A protein surface crowded with arginine poses an awkward problem in recognition. Each guanidinium group is charged, well hydrated and carried on a flexible side chain, so a partner must pay to displace its water and hold it still. The site considered here, on an L,D-TPase catalytic domain-containing protein from Hyphomicrobiales, mixed such arginines with nonpolar residues across a stretch of strands and loops. The candidate partner was a helical minibinder of 70 residues.

Target sequence: MRVKRSRPIVVRRAPGRPCQARVQLAHGIRPAAIGRGSVRPLKREGDGGTPLGRFPIRLVLYRADRGRRPRTSLPVRAIRDTDGWCDDPLDRNYNRLITLPSSRSAEGLKRGDHLYDLVFVLGYNDRPRMRGKGSAIFMHLARDGYTPTEGCIALSRRDLDAVLAEIRRGTEILVLR

Starting binder sequence: MSEWTRRLMKRVAEFGKEYNVKLNQEVLDRIKKIDDKEALSEFLLDEMESITTSFEYDEFELMIIEFYDE

Modelled complex:
Amino acid sequence: MRVKRSRPIVVRRAPGRPCQARVQLAHGIRPAAIGRGSVRPLKREGDGGTPLGRFPIRLVLYRADRGRRPRTSLPVRAIRDTDGWCDDPLDRNYNRLITLPSSRSAEGLKRGDHLYDLVFVLGYNDRPRMRGKGSAIFMHLARDGYTPTEGCIALSRRDLDAVLAEIRRGTEILVLR
Amino acid sequence: MSEWTRRLMKRVAEFGKEYNVKLNQEVLDRIKKIDDKEALSEFLLDEMESITTSFEYDEFELMIIEFYDE
Repeated sequence: MRVKRSRPIVVRRAPGRPCQARVQLAHGIRPAAIGRGSVRPLKREGDGGTPLGRFPIRLVLYRADRGRRPRTSLPVRAIRDTDGWCDDPLDRNYNRLITLPSSRSAEGLKRGDHLYDLVFVLGYNDRPRMRGKGSAIFMHLARDGYTPTEGCIALSRRDLDAVLAEIRRGTEILVLR
Repeated sequence: MSEWTRRLMKRVAEFGKEYNVKLNQEVLDRIKKIDDKEALSEFLLDEMESITTSFEYDEFELMIIEFYDE
């Protein structure tokens, strides 16, 4: 028994559905979308894979214009117009939050759709960061029909709110095949 | 065989002793010819899934995750 670890939230690839997963929450097993590359050991940038592994939750992002501040012991940030996430493997800010506009490739975090209304930033490839191993692995809202992501884990709004209620400092997301 | 692969196969052997699971010689011979870490990991995960229960496979996945963090 590992005394120092919180119980993880388990995300397991769904049987027969390589781009979907089952998320173990306190109130039951819930559907999620995962990367178009399914769950990958040792993923690389651009392969569309959701990484096999155990990841801490670093930061909770939300749209303050679309909802109230999440109640959690984790760090919380309201998404700003100038918030970007660097996905250029050659940039010194690779896989980090940056301020836009930037001369380097970055994903803007304030989206026109609802996908980033609530986001959990996972600690994948961040301590340490290795070029080309992938960036921007989040948990966020799913599209209708749970269509594949580019590597993130996507849940319904209701199930993301359940994740928020379960997490605390030290909670990890465990991704399994 | 690389040092990384040697360390991984030591952990696989330890897993096999604990759970009474053994990769056949054909699989072991193929492992020697896989240079790419991702390809080797996928091959091992596939082979182990075919010869383990769901519980044992989950334990194997956890071992692999821990190995990557070493």

All structures and binding effects described here were predicted by a model, and none was measured in an experiment. Each trial made one change to the parent, meaning the best design up to that point, and was judged against it.

The first trial changed Ile64 to Phe in the binder's fourth helix, and the variant ranked about level with the parent. A branched aliphatic side chain had given way to a larger aromatic one, leaving the position nonpolar. Neither design could be placed on the target with confidence, so there were no dependable contacts to compare. The starting design remained the parent.

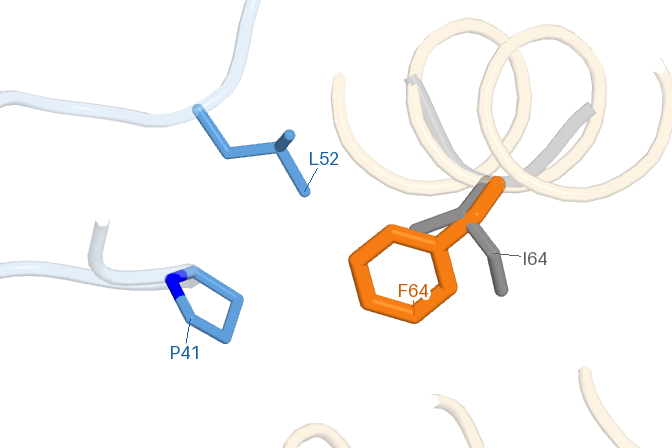
Binder Ile64 to Phe is shown with target Pro41 and Leu52, with the old side chain in gray, the new one in orange and target residues in blue, as in every close-up. Dashes in these pictures mark polar contacts in a single prediction; the description keeps to bonds found in a majority of the models.

In the second trial, Glu42 to Asp in the binder's third helix scored below the parent. The change kept the carboxylate but drew it closer to the backbone by one methylene group. Reduced reach may have mattered, although the binding geometry was uncertain both before and after, and no particular interaction could be blamed. Glu42 was retained.

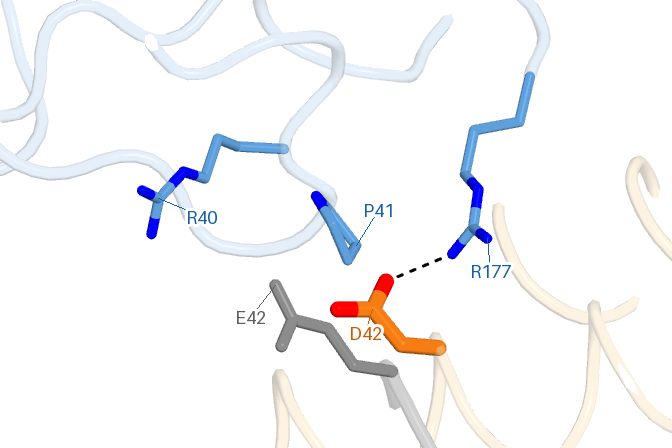
Binder Glu42 to Asp is shown with target Arg40, Pro41 and Arg177.

The third trial, Tyr68 to Val near the end of the binder's fourth helix, was disfavored by the calculation. Valine offers much less surface than tyrosine, and its branching next to the backbone suits a helix poorly. Either property could have contributed, but without a reliable model of either complex the cause stayed open. The tyrosine was kept.

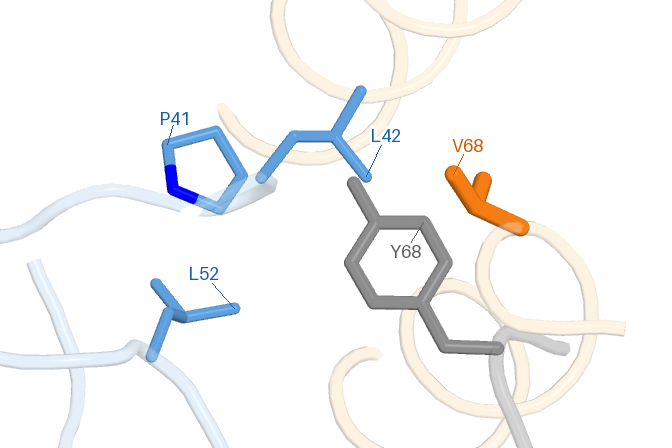
Binder Tyr68 to Val is shown with target Pro41, Leu42 and Leu52.

Changing Asp46 to Leu in the binder's third helix, the fourth trial, gave a design that ranked lower. Removing a negative charge might have reduced the general attraction to a basic target. That was an inference from composition alone, since the binder still had no well-defined position, and the change was dropped.

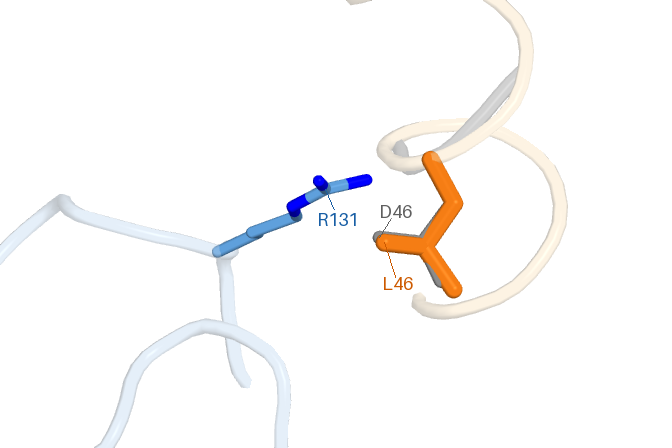
Binder Asp46 to Leu is shown with target Arg131, with the old binder superimposed on the new pose.

The fifth trial changed Glu66 to Asp in the binder's fourth helix, and the variant ranked higher than the parent. The complex could now be modelled with confidence, and in it Asp66 formed a salt bridge with Arg54, on a strand of the target. Because both residues carry the same charge, the advantage probably lay in geometry: the shorter side chain may have presented its carboxylate at a more suitable distance, with less flexibility to lose on pairing. The Asp66 design became the parent.

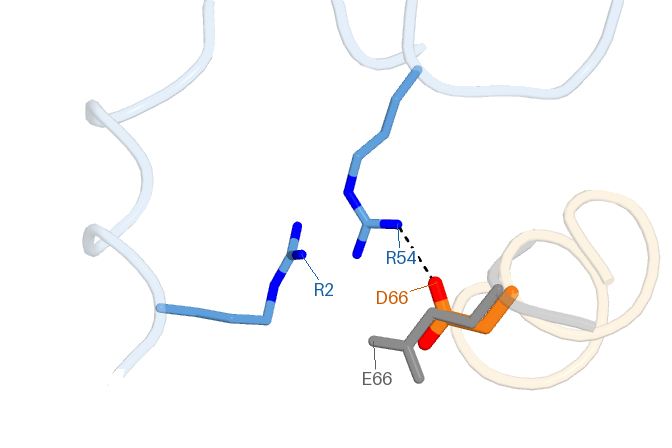
Binder Glu66 to Asp is shown with target Arg2 and Arg54.

In the sixth trial, Asp46 to Trp in the binder's third helix scored far below the parent. The aspartate had formed a salt bridge with target Arg177, and with tryptophan in its place the model no longer settled on a binding arrangement. An indole ring is bulky and cannot supply a countercharge. Leucine and tryptophan had now both fared poorly here, which suggested that the acid was more useful than added nonpolar surface. Asp46 stayed.

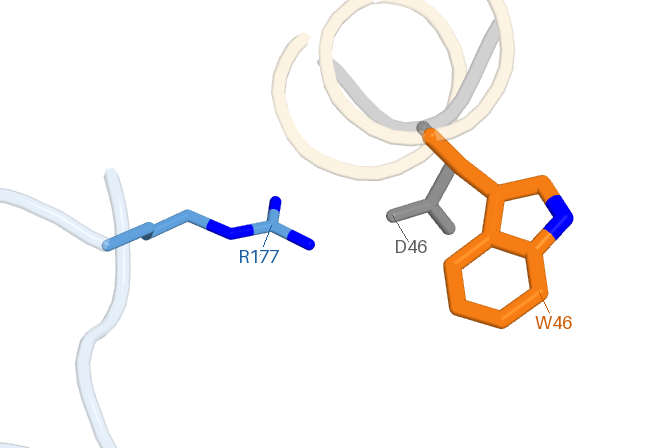
Binder Asp46 to Trp is shown with target Arg177, with the variant superimposed on the earlier design's pose.

The seventh trial, Asp58 to Glu in the binder's fourth helix, was strongly favored by the calculation. Aspartate had already paired with target Arg12, and glutamate kept that salt bridge while also resting against target Leu176. Further salt bridges appeared elsewhere, between binder Glu38 and target Arg44 and between binder Glu61 and target Arg12. The extra methylene plausibly let one side chain serve both a charged and a nonpolar neighbor, and the distant gain hinted that the whole binder sat somewhat differently. Glu58 was carried forward alongside Asp66.

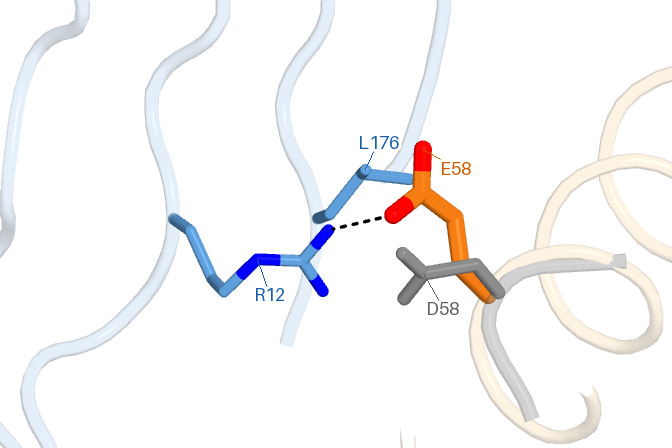
Binder Asp58 to Glu is shown with target Arg12 and Leu176.

With Glu49 to Asp in the binder's third helix, the eighth trial produced a design that ranked far lower. In the parent, Glu49 had only grazed target Arg13, yet after the change the placement of the entire binder became uncertain. So slight a contact did not explain so large an effect. The shorter acid may have fallen out of range of the arginine, or aspartate's weaker tendency to form helices may have counted against it. The parent kept Glu49.

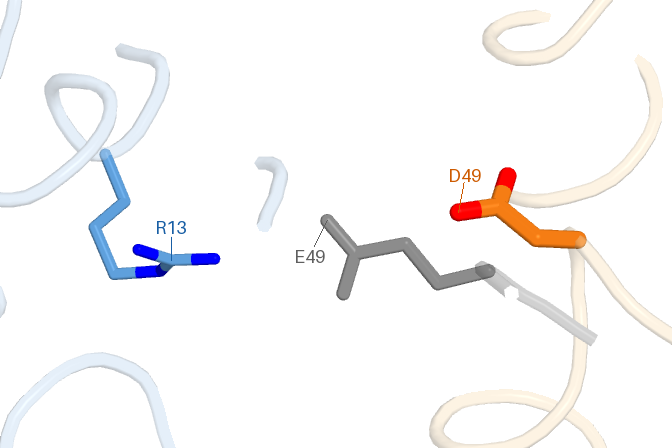
Binder Glu49 to Asp is shown with target Arg13.

The ninth trial changed binder Asp66 to Arg, which the calculation strongly disfavored. The carboxylate that had paired with target Arg54 was replaced by a positive group, and no trustworthy arrangement of the complex remained. Repulsion between the arginines was a likely cause, perhaps compounded by the length of the new side chain. Of the glutamate, aspartate and arginine seen at this position, the short acid had fared best, and it was retained.

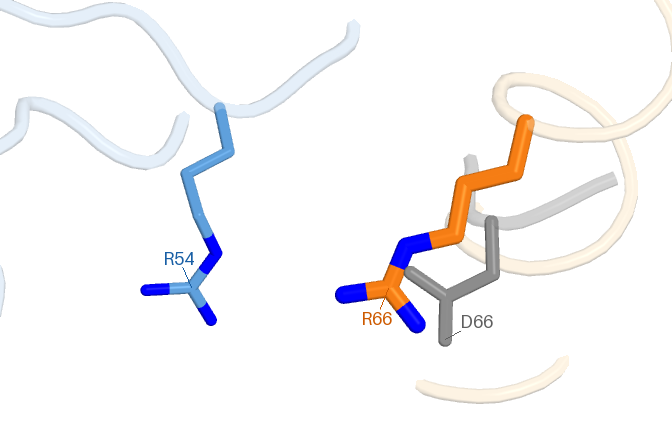
Binder Asp66 to Arg is shown with target Arg54.

In the tenth trial, Glu61 to Asp in the binder's fourth helix ranked far lower than the parent. Glutamate had lain against target Leu176 and Arg177, made a hydrogen bond to the backbone of Arg177 and formed a salt bridge with target Arg12. Aspartate preserved the packing and the hydrogen bond but lost the salt bridge. That visible loss was not necessarily the cause, because a shorter side chain might also have held the remaining contacts only in a less comfortable geometry. The change was set aside.

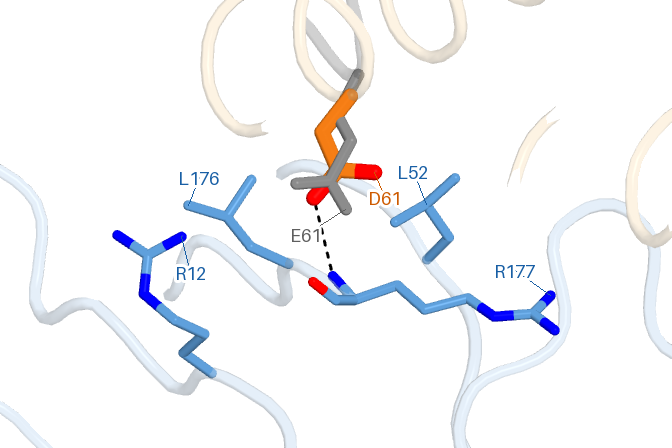
Binder Glu61 to Asp is shown with target Arg12, Leu52, Leu176 and Arg177.

The eleventh trial changed binder Glu61 to Gln, and this variant scored above the parent. Glutamine also gave up the salt bridge with target Arg12, while keeping the contacts with Leu176 and Arg177 and the hydrogen bond to the latter's backbone. Aspartate and glutamine thus had the same partners and opposite outcomes, so the missing salt bridge could not by itself account for either. The comparison pointed to length as more important than charge. Glutamine has the reach of glutamate, and its neutral amide costs less to withdraw from water and can donate hydrogen bonds as well as accept them. Gln61 passed into the new parent.

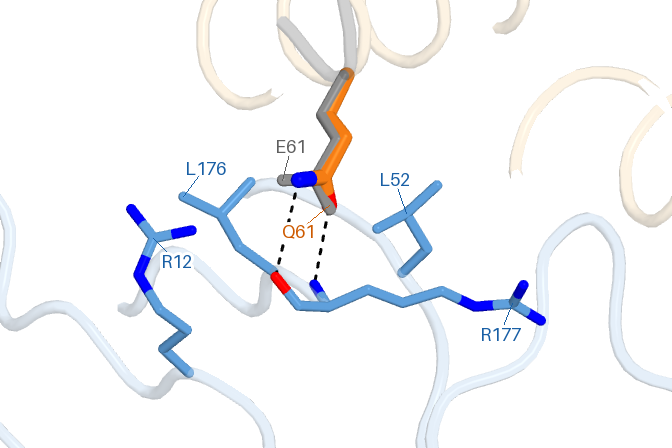
Binder Glu61 to Gln is shown with target Arg12, Leu52, Leu176 and Arg177.

The twelfth trial repeated binder Tyr68 to Val on this parent, and the result ranked far lower. Valine still touched Pro41 and Leu42 in a target loop, as tyrosine had, but the surrounding interface shifted. Binder Lys37 gained contact with target Leu42, binder Leu45 reached target Leu52, and binder Glu38 moved clear of the like-charged target Asp47. Against these gains, binder Trp4 parted from target Leu42 and binder Glu58 lost its salt bridge with target Arg12. The broad aromatic ring may have helped to set how the binder lay on the loop. Valine had now been disfavored in two backgrounds, and Tyr68 remained.

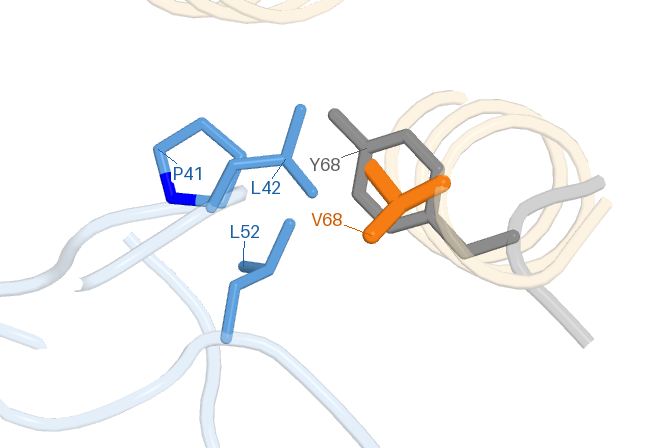
Binder Tyr68 to Val is shown with target Pro41, Leu42 and Leu52.

Leu45 to Phe in the binder's third helix, the thirteenth trial, was favored by the calculation. Leucine had sat against target Pro41 and Arg177, and phenylalanine kept both neighbors while extending to target Leu52. The larger ring probably covered this nonpolar patch more fully, and aromatic faces are well suited to proline rings and arginine side chains. New close contacts also formed from binder Glu38, Ser41 and Glu58 to target Arg44, Leu42 and Arg12, respectively. Glu38 lost a salt bridge with target Arg40 but also its unfavorable approach to target Asp47. The Phe45 design became the parent.

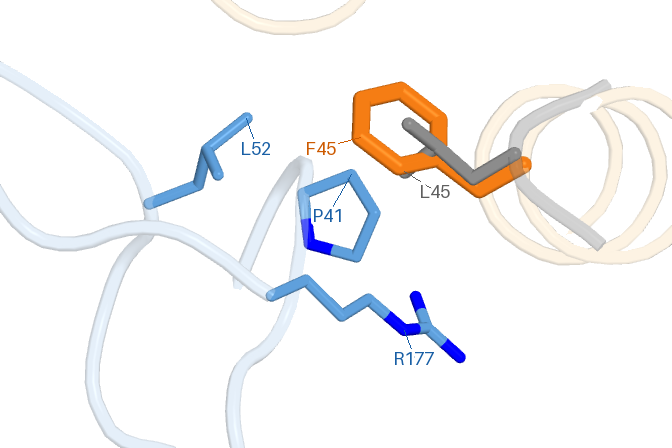
Binder Leu45 to Phe is shown with target Pro41, Leu52 and Arg177.

The fourteenth trial changed Leu62 to Gly in the binder's fourth helix, and the design scored below the parent. Leucine had made a nonpolar contact with Leu174 on a target strand, whereas glycine merely brushed target Arg54. The loss of that hydrophobic packing was a reasonable explanation, and glycine's flexibility may also have loosened the helix. Leu62 was kept.

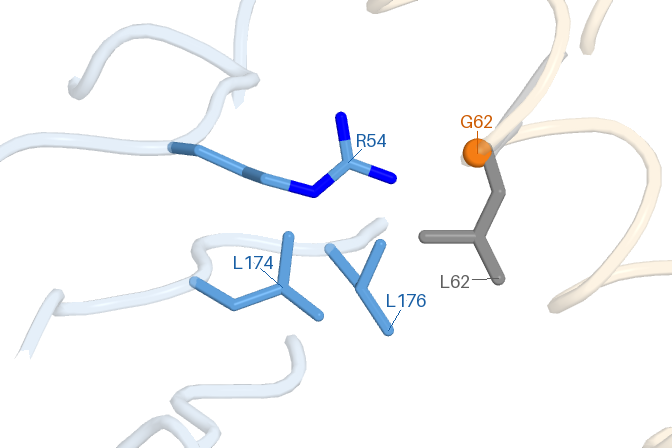
Binder Leu62 to Gly is shown with target Arg54, Leu174 and Leu176.

In the fifteenth trial, Glu38 to Ser in the binder's third helix left the ranking essentially unchanged. Glutamate had lain along target Leu42 and Arg44 and formed a salt bridge with the arginine. Serine exchanged those interactions for a hydrogen bond to the backbone of Leu42. The two arrangements appeared to be of similar worth, perhaps because a short, neutral hydrogen bond offset the loss of a flexible ion pair. With no advantage to the variant, the parent stood.

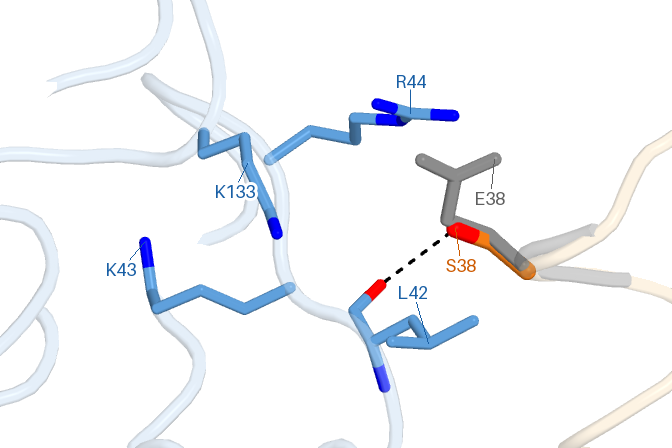
Binder Glu38 to Ser is shown with target Leu42, Lys43, Arg44 and Lys133.

The best design of the series was therefore the one from the thirteenth trial, which combined Glu66 to Asp, Asp58 to Glu, Glu61 to Gln and Leu45 to Phe. It ranked far higher than the starting design, and its interface was predicted with confidence.

Final binder sequence: MSEWTRRLMKRVAEFGKEYNVKLNQEVLDRIKKIDDKEALSEFLFDEMESITTSFEYEEFQLMIIDFYDE

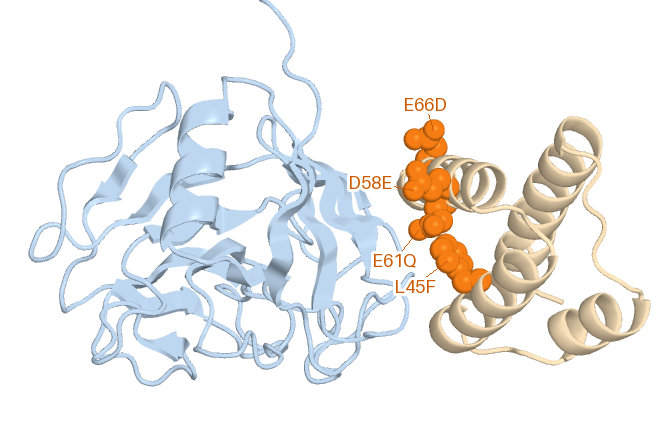
The whole final complex is shown with the target in pale blue, the binder in pale orange and the side chains that differ from the start as orange spheres.

Overall, the predictions favored a binder whose third and fourth helices covered the target's nonpolar residues and met the surrounding arginines with acids. The preferred nonpolar side chains were large: an aromatic ring at binder position 45 against target Pro41, Leu52 and Arg177, tyrosine at 68 against Pro41 and Leu42, and leucine at 62 against Leu174. In the final model, binder Ile65 also lay over target Leu52 and Gly53, and binder Trp4 and Ser41 touched target Leu42, although none of those binder positions was varied.

Among the polar positions, the predictions were sensitive to length as well as charge. They favored the short aspartate at binder position 66 for target Arg54, but the longer glutamate at 58 for Arg12, at 49 for Arg13 and at 42 for Arg40 and Arg177, all of which were salt bridges in the final model. Binder Asp36 and Glu38 paired with target Arg44, though serine served about equally at 38. Aspartate was preferred at binder position 46, even though its earlier salt bridge was absent from the final interface. At 61, beside the backbone of target Arg177, neutral glutamine was favored over either acid. The changes to avoid, according to the calculation, were a positive charge facing target Arg54, bulky nonpolar residues at binder position 46, shortened side chains at 42, 49, 58 or 61, and smaller residues in place of Leu62 or Tyr68.